Q: Two sequences set up this problem. The target is a bacterial 2'-5' RNA ligase family protein, possibly just one domain of it, and the binder is a 63-residue minibinder.
Target sequence: MKKITYADQTVHWEDWWHGYYYGAFYIFPPEAVMKEVDALRAQYDPKSAGFCRAHISLSEPLQRKITLADVDALRSDLGSIPPFEISYGPLRTHPPYPGVTYTIRPEEEFDTLRKVIHGNQLFQGVELKRSKIVPHMTIAEFITMEQTHKLFEKLKGEVTSGTFWCKEIVLAVPDNEMYFHPVLSIPLGTGS
Starting binder, the first baseline: SFFHFPLSIYLDNEEDARQFLEAAVEVYGPDSEYVRKVLKAIRKKFGDDGMRSIYEAVMRKRR

Backbone model:
């Protein structure tokens, strides 16, 4: 396992940033999809684009540094989950919360993947808040409700829905500026 | 969303707070536990007078 570099200058961090110090697991779309969605993110929510590229959130934030033993356990447990096809779109909103996202399906495979991840020793004793959140890929979220409505109406006829294969999960860790970098990929089972 | 945000993210200024409270009232109703939680957060940030002003603006539109 490659050495993971963690942020070492965090005195300027906002209070809620600290909960993410050890990172979290994500699905990243393939480069073609990521480039398309990132263009929208940069245009309509540069603050969100300043945290991460286009992604689908999977896990709670880690409460400690991941170890080789944690990774080995995850590889073993994920070996029972075959790669699956994700559809993204249509766009939706999530009132009362501002933001425009792609709908992500299928929810059942996503929920199964999330349960396997959260069964790992990394998440022992952690409150599972994300299990109550539908899967989504965000275009914008640091906008107002008025901006949300206008953006949704503007984009709902313009953006492309599509599919891609989920073949791995990715640990991403924030740097000193709270930008998340992929640092470790763990494949799903038998899809290699 | 990418993060599990504190409510303060939605309350940068009085107009943002008004828009968020209006949406919360629409979804959950004015007497809901969630709206009470949002009002508490608004009061903490803007004081009693600020919260009253924001609340009145939202409820006036609902008449």
């Amino acid at each position: 396992m490659k050495k993971i570099t963690y942020a070492d200058q965090t005195v300027h961090w906002e209070d809620w940033w600290h909960g993410y110090y050890y990172g979290a697991f994500y699905i990243f779309p393939p480069e073609a999809v990521m480039k398309e969605v990132d263009a929208l993110r940069a245009q309509y929510d540069p603050k969100s684009a300043g945290f991460c590229r286009a992604h689908i959130s999977l896990s709670e934030p880690l409460q400690r540094k991941i170890t080789l033993a944690d990774v080995d356990a995850l590889r073993s447990d994920l070996g029972s989950i075959p790669p699956f096809e994700i559809s993204y779109g249509p766009l939706r909103t999530h009132p009362p919360y501002p933001g425009v996202t792609y709908t992500i399906r299928p929810e059942e495979e996503f929920d199964t993947l999330r349960k396997v991840i959260h069964g790992n020793q990394l998440f022992q004793g952690v409150e599972l808040k994300r299990s109550k959140i539908v899967p989504h890929m965000t275009i914008a979220e640091f906008i107002t409700m008025e901006q949300t409505h206008k953006l949704f109406e503007k984009l709902k006829g313009e953006v492309t829905s599509g599919t891609f294969w989920c073949k791995e999960i990715v640990l991403a860790v924030p740097d000193n500026e709270m930008y998340f970098h992929p640092v470790l990929s763990i494949p799903l089972g038998t899809g290699s | 969303s990418f993060f599990h945000f504190p409510l303060s993210i939605y309350l940068d200024n009085e107009e943002d707070a008004r828009q968020f409270l209006e949406a919360a009232v629409e979804v959950y109703g004015p007497d809901s536990e969630y709206v009470r939680k949002v009002l508490k957060a608004i009061r903490k940030k803007f004081g009693d007078d600020g919260m009253r002003s924001i609340y009145e603006a939202v409820m006036r539109k609902r008449r």
Where on the target does the binder sit?

A: It sits on a surface with three kinds of character. The target's H94, P95, P96, Y97 and P98 form a loop rich in proline and aromatic groups. Its W16 and Y20 offer more aromatic surface from a helix, near R130, K132 and I133. Its E141, F142, T144, M145 and E146 add a stretch that mixes acidic, polar and greasy groups. The binder's first ten residues form a loop over much of this, and its first helix runs beside the prolines and E146. The structures and the outcomes are computed, not measured: each verdict on binding is a forecast that rests on scoring a modelled interface.

Q: Take the mutant E15N/V27I. In the baseline, the binder's E15 lies close to the target's E146, a like charge, and V27 packs against P95 and P96. What do the two replacements do?

A: Predicted affinity is far lower, so the baseline stays. The model no longer settles on a trustworthy placement, so there are no new contacts to read at either position. Losing a like charge and swapping one greasy side chain for a slightly larger one both look mild on paper. The contacts don't explain the collapse, and neither replacement can be singled out.

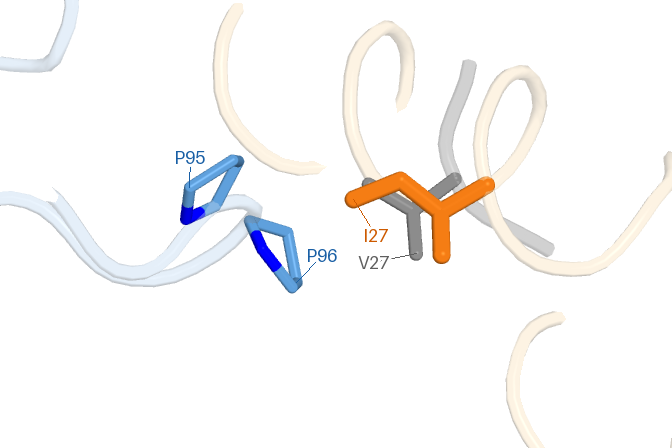
Close-up of V27I beside the target's P95 and P96, with the old side chain in gray, the new one in orange and the target's residues in blue. Dashes in these pictures mark polar contacts in a single prediction; the text follows the consensus of the predictions, so the two can differ.

Q: Next is F5Y/Y28F, which adds a hydroxyl at one position and removes one at another. F5 touches the target's W16, E141 and F142, while Y28 rests on P96.

A: Predicted affinity is about the same, and the baseline is kept. Y5 holds all three of F5's contacts and adds an H-bond to the target's E141. F28 still rests on P96. Elsewhere, the binder's I9 lets go of W16. Both positions keep an aromatic ring, which probably explains why so little changes.

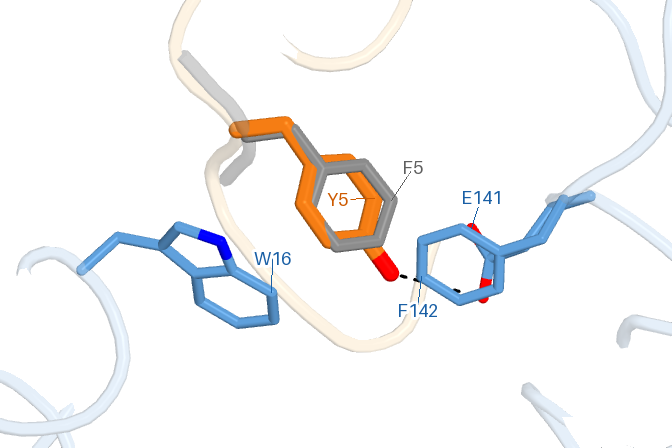
Close-up of F5Y with the target's W16, E141 and F142.

Q: What about F3G/Y34F? F3 is buried among the target's W16, Y20, F51, M178 and F180, and Y34 makes an H-bond to Y97.

A: This mutant has higher predicted affinity and becomes the new baseline. G3 gives up F3's whole set of contacts and only grazes the target's Y97. F34 trades the H-bond for packing against P96 and Y97. The binder's F2 leaves Y26, C52 and H55 for H94 and H136, and H4 now meets I133. Perhaps the loop, freed of a bulky side chain, settles better against the target, but the two replacements came together and share the credit.

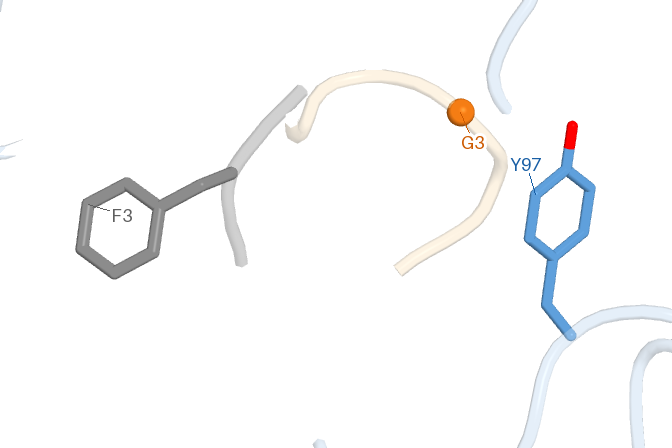
Close-up of F3G near the target's Y97, with the old binder laid onto the new pose.

Q: On that baseline, consider F5Y/A23V. A23 is a small residue on the first helix, touching the target's P96 and M145.

A: The result is lower predicted affinity, so the baseline does not move. Y5 again keeps W16, E141 and F142 and gains its H-bond to E141. V23 still touches P96 and M145. The contact list shows no loss that would account for the drop. Extra bulk at 23 may crowd the helix against the target, though this pair cannot prove it.

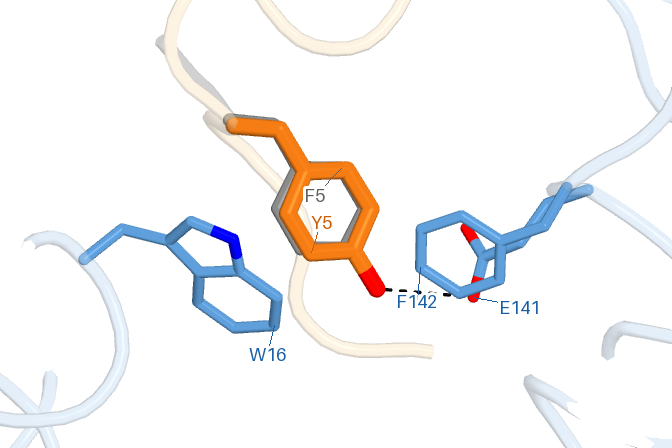
Close-up of F5Y in the F5Y/A23V mutant, with the target's W16, E141 and F142.

Q: And A23I/F34Y, which puts a larger greasy residue at 23 and restores the tyrosine at 34?

A: Predicted affinity drops far below the baseline, which stands. I23 still packs on the target's P96 and M145. Y34 recovers its H-bond to Y97 but no longer packs on P96. The binder's Q19 loses its H-bonds to T144 and to the backbone of M145, and H4 loses I133. New contacts from S1 to E141 and from A24 to P96 do not make up for this. Bulk at 23 could be disturbing the helix's fit, but the change at 34 may also contribute.

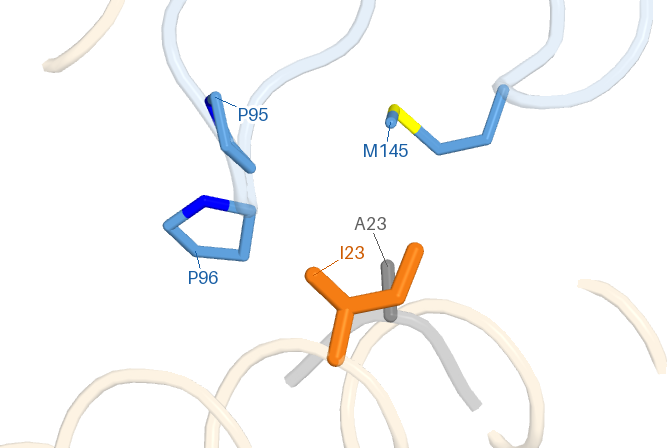
Close-up of A23I with the target's P95, P96 and M145.

Q: The mutant F2Y/F5Y turns two loop phenylalanines into tyrosines. F2 currently packs on the target's H94, Y97, I133 and H136. What happens?

A: Here predicted affinity is higher, and the mutant becomes the baseline. Y2 keeps all four neighbors and adds an H-bond to H94. Y5 keeps W16, E141 and F142 and adds an H-bond to E141. S1 also gains H-bonds, to R130 and, through its backbone, to E141, while H4 loses one to R130. I9 exchanges W16 for F142. A likely reason is that tyrosine keeps the ring while offering a polar group to a partly polar surface. The pair does not show which tyrosine matters more.

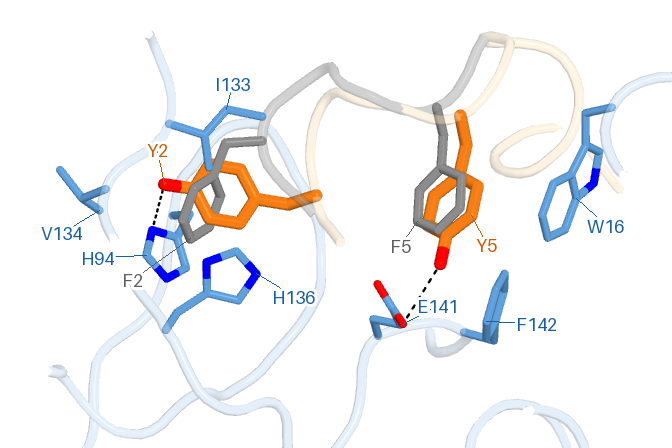
Close-up of F2Y and F5Y with the target's W16, H94, I133, V134, H136, E141 and F142.

Q: Now F20W/V27G. F20 lies against the target's P96, Y97 and P98, and V27 against P95 and P96.

A: Predicted affinity is far lower, and the baseline remains. No dependable placement comes out of the model, so the fate of both contacts is unknown. Glycine gives up V27's greasy side chain and tryptophan is bulkier than phenylalanine, so either could upset the fit over the prolines. The pair does not separate them.

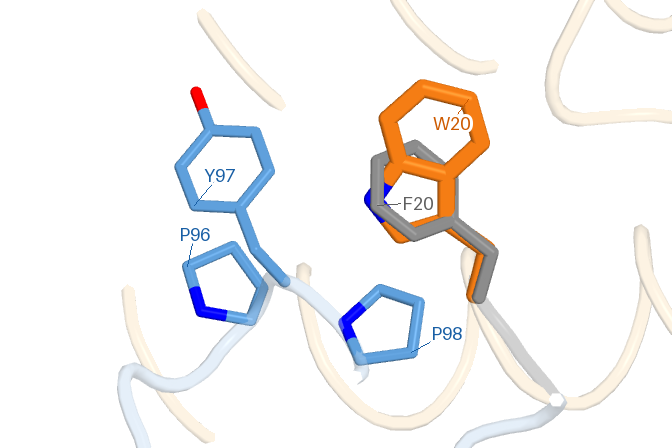
Close-up of F20W near the target's P96, Y97 and P98, with the mutant laid onto the earlier design's pose.

Q: How does H4G/A24S fare? H4 packs on the target's R130 and I133, while A24 only skims P96.

A: There is no real change in predicted affinity, so the baseline is retained. G4 merely brushes R130 and I133, and S24 skims P96 just as A24 did. The binder's Y2 picks up G99 and T101 but loses I133 and its H-bond to H94, and I9 loses F142. The histidine's side chain may simply contribute little here, since losing most of its contact costs nothing visible.

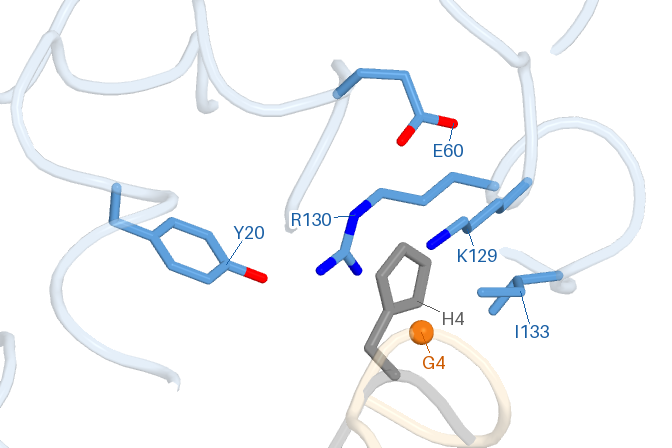
Close-up of H4G with the target's Y20, E60, K129, R130 and I133.

Q: Try I9V/M51R. I9 packs on the target's F142, and M51, on the third helix, has no steady contact with the target.

A: Predicted affinity holds level, and the baseline is unchanged. V9 reaches both W16 and F142, R51 remains without a steady contact, and Q19 adds packing on T144. Valine is still greasy, which probably suffices beside these two aromatic residues.

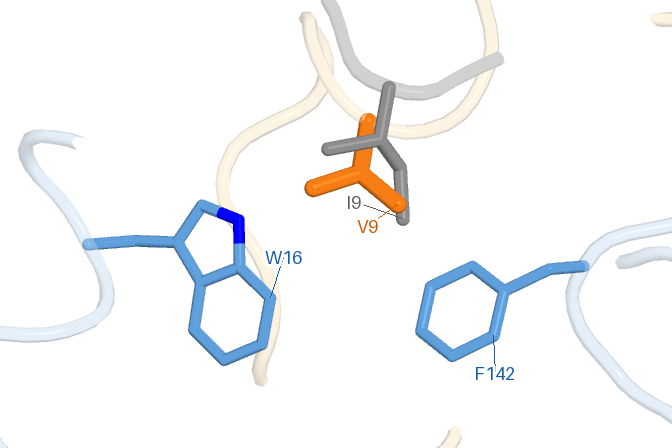
Close-up of I9V with the target's W16 and F142.

Q: What does Y5V/Y28F do? Y5 now holds the target's W16, E141 and F142, with an H-bond to E141.

A: It lowers predicted affinity by a large margin, so the baseline stays put. V5 keeps only W16, losing E141, F142 and the H-bond. F28 holds on to P96 as before. H4 gains Y20 and an H-bond to R130, and I9 gains W16, without rescuing the mutant. Valine has neither ring nor hydroxyl, a plausible cause. Y28F was harmless in its earlier pairing, which turns suspicion toward position 5 without settling it.

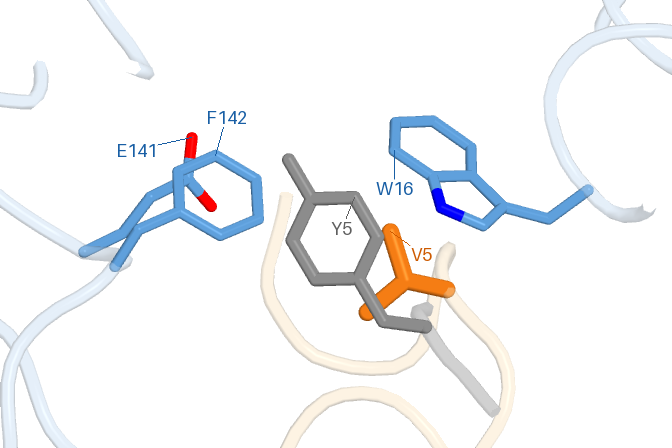
Close-up of Y5V with the target's W16, E141 and F142.

Q: Consider E15D/A24S, which shortens the acidic side chain near the target's E146 and adds a small hydroxyl at 24.

A: Predicted affinity barely differs, and the baseline carries on. D15 has no steady contact, so the like charge no longer sits close to E146. S24 touches P96 as lightly as A24 did. Easing that repulsion brings no visible gain, perhaps because it was weak to begin with.

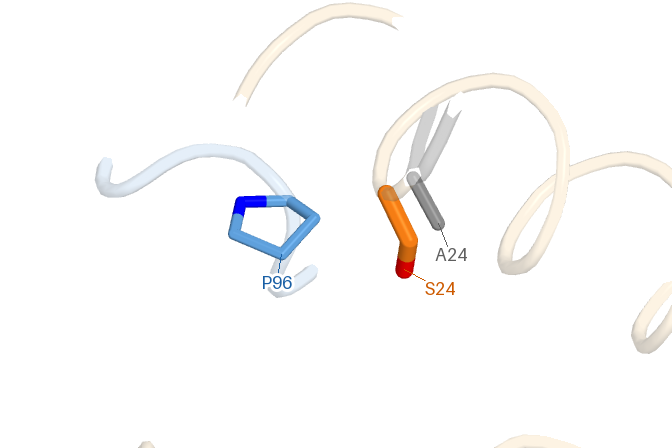
Close-up of A24S near the target's P96.

Q: Then Y2N/P6V. Y2 packs on the target's H94, Y97, I133 and H136 with an H-bond to H94, and P6 rests on W16.

A: Predicted affinity is lower, and the baseline is kept. The whole pose shifts. N2 leaves its old neighbors for Y20, with H-bonds to Y26 and R130 and one from its backbone to Y20. V6 still rests on W16, but Y5 loses W16 and touches K129 instead. S1 swaps its H-bonds around between R130 and E141. Asparagine has no ring to lay against the old site, which may be why the loop moves, though P6V could share the blame.

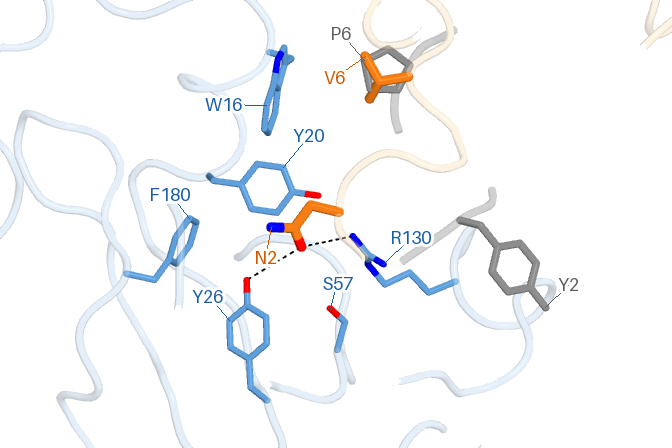
Close-up of Y2N and P6V with the target's W16, Y20, Y26, S57, R130 and F180, with the old binder laid onto the new pose.

Q: What of D16A/A24S? D16 only brushes the target's T144, and A24 only brushes P96.

A: Predicted affinity is higher, and this mutant is the new baseline. A16 and S24 touch the target as faintly as the residues they replace. I9 gains W16, yet S1 loses its H-bonds to R130 and E141, and Y2 loses its H-bond to H94. The contacts don't explain the gain. Removing a negative charge from a helix that runs near the acidic E146 may help. A24S made no visible difference in two other pairs, so D16A is the likelier source, but it is never tested alone.

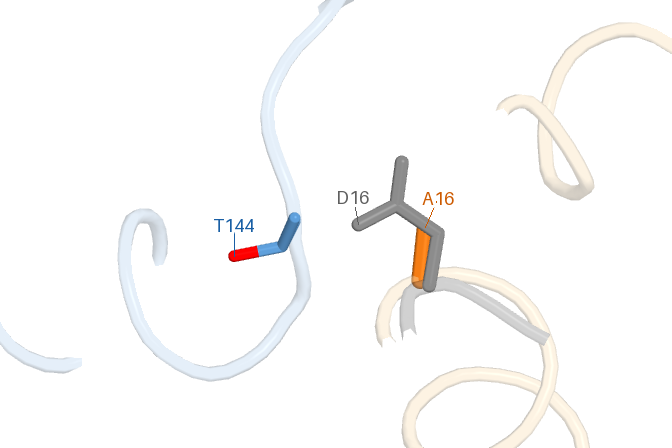
Close-up of D16A near the target's T144.

Q: Next comes Y10I/Q19M. Y10 packs on the target's Y97 and P98. Q19 makes H-bonds to T144 and E146 and to the backbone of M145 and E146.

A: Predicted affinity is far lower, so the baseline holds. The model finds no reliable placement, which leaves the new contacts unknown. Isoleucine lacks tyrosine's ring, and methionine lacks the amide that serves Q19 so well. Either loss could hurt, and the pair does not tell them apart.

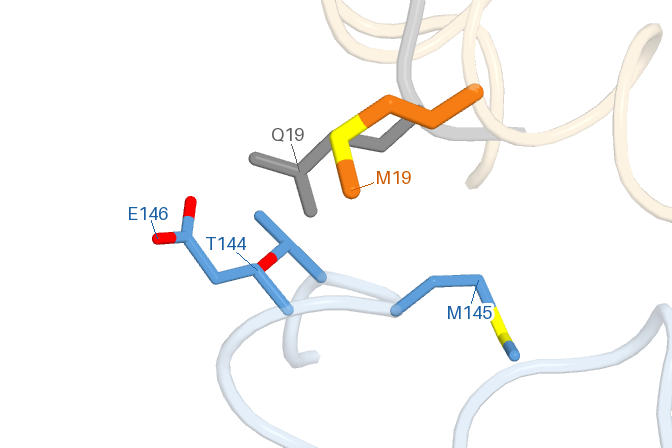
Close-up of Q19M with the target's T144, M145 and E146.

Q: P30A/K40R changes a loop proline and a lysine on the second helix. Neither has a steady contact with the target. Does it matter?

A: Hardly: predicted affinity is about the same and the baseline is unaltered. A30 and R40 are as detached from the target as P30 and K40. With no interface role to lose, and the positive charge at 40 preserved, a flat result is unsurprising.

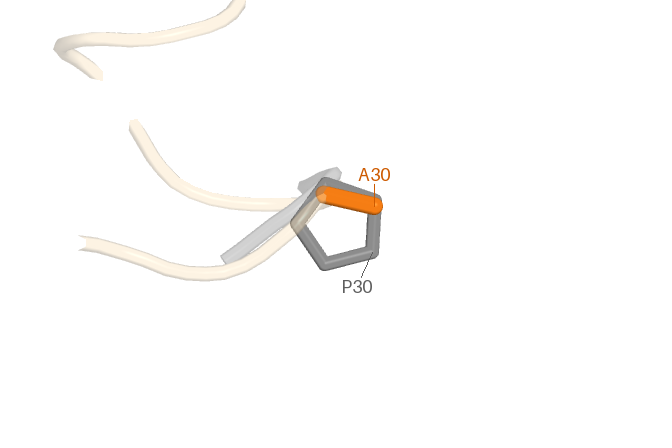
Close-up of P30A, where no target residue is close enough to be drawn.

Q: And Y5N/Q19R, which alters two residues with H-bonds to the target?

A: Predicted affinity falls a long way, and the baseline survives. N5 only grazes E141, losing W16, F142 and the H-bond. R19 only grazes T144, so Q19's H-bonds vanish too. A23 also loses M145, while S24 gains P96. Asparagine has no ring, and arginine is longer and charged where glutamine fitted. The two effects cannot be separated.

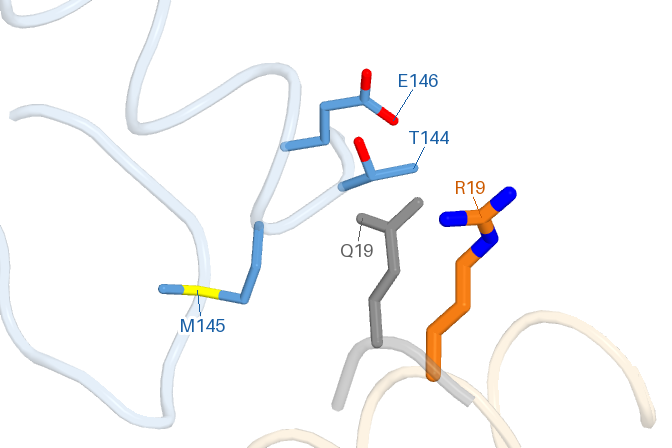
Close-up of Q19R with the target's T144, M145 and E146.

Q: What about R43A/K45R, both on the second helix and away from the target?

A: Predicted affinity is essentially unchanged, so the baseline stays as it is. A43 and R45 have no steady contact, like the residues before them. R18 does form a salt bridge with the target's E146, but no benefit shows. Away from the interface, these side chains appear free to vary.

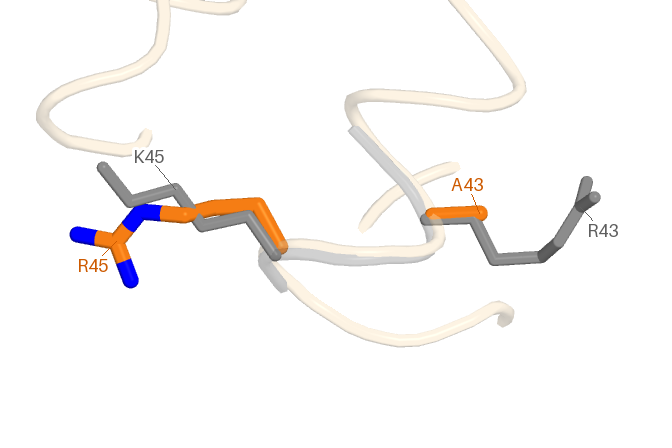
Close-up of R43A and K45R, where no target residue is close enough to be drawn.

Q: Which design is best overall, then?

A: It is the baseline set by D16A/A24S, which differs from the start by F2Y, F3G, F5Y, D16A, A24S and Y34F. Its predicted affinity is far higher than the starting design's, and its modelled interface is a confident one.
Best design: SYGHYPLSIYLDNEEAARQFLEASVEVYGPDSEFVRKVLKAIRKKFGDDGMRSIYEAVMRKRR

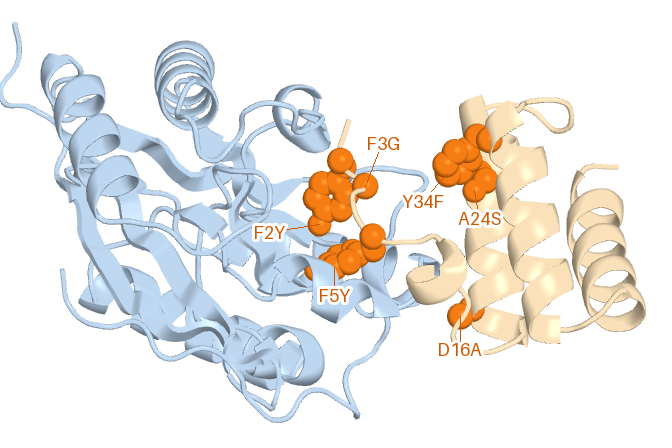
The whole final complex, with the target in pale blue, the binder in pale orange and the side chains that differ from the start as orange spheres.

Q: So what does this target want from a binder?

A: The predictions favor a loop with aromatic residues that also carry a polar group. Tyrosine at 2 lies against the target's H94, Y97, T101 and H136, and tyrosine at 5 joins W16 and F142 to an H-bond with E141. Asparagine at either position, or valine at 5, appears only in mutants that lose ground. Position 9 wants a greasy side chain, and isoleucine or valine will do. Glycine at 3 belongs to an improved pair, so it is worth keeping, though its own share is unknown.

On the first helix, Q19 looks valuable for its H-bonds around T144, M145 and E146, and both mutants that replace it fall far. Position 23 is best left small, since valine and isoleucine both come with losses. F20 and V27 cover the prolines, and every mutant that touches them fails badly, always with a partner change that could share the blame. The same caution covers Y10, which packs on Y97 and P98. An aromatic residue at 28 suits P96, with or without a hydroxyl, and phenylalanine at 34 packs on P96 and Y97. Alanine at 16 is favored, for reasons the contacts leave open.

What to avoid, then, is losing the rings at 2 and 5, adding bulk at 23, or giving up the amide at 19. Changes at 30, 40, 43, 45 and 51, away from the target, make little predicted difference.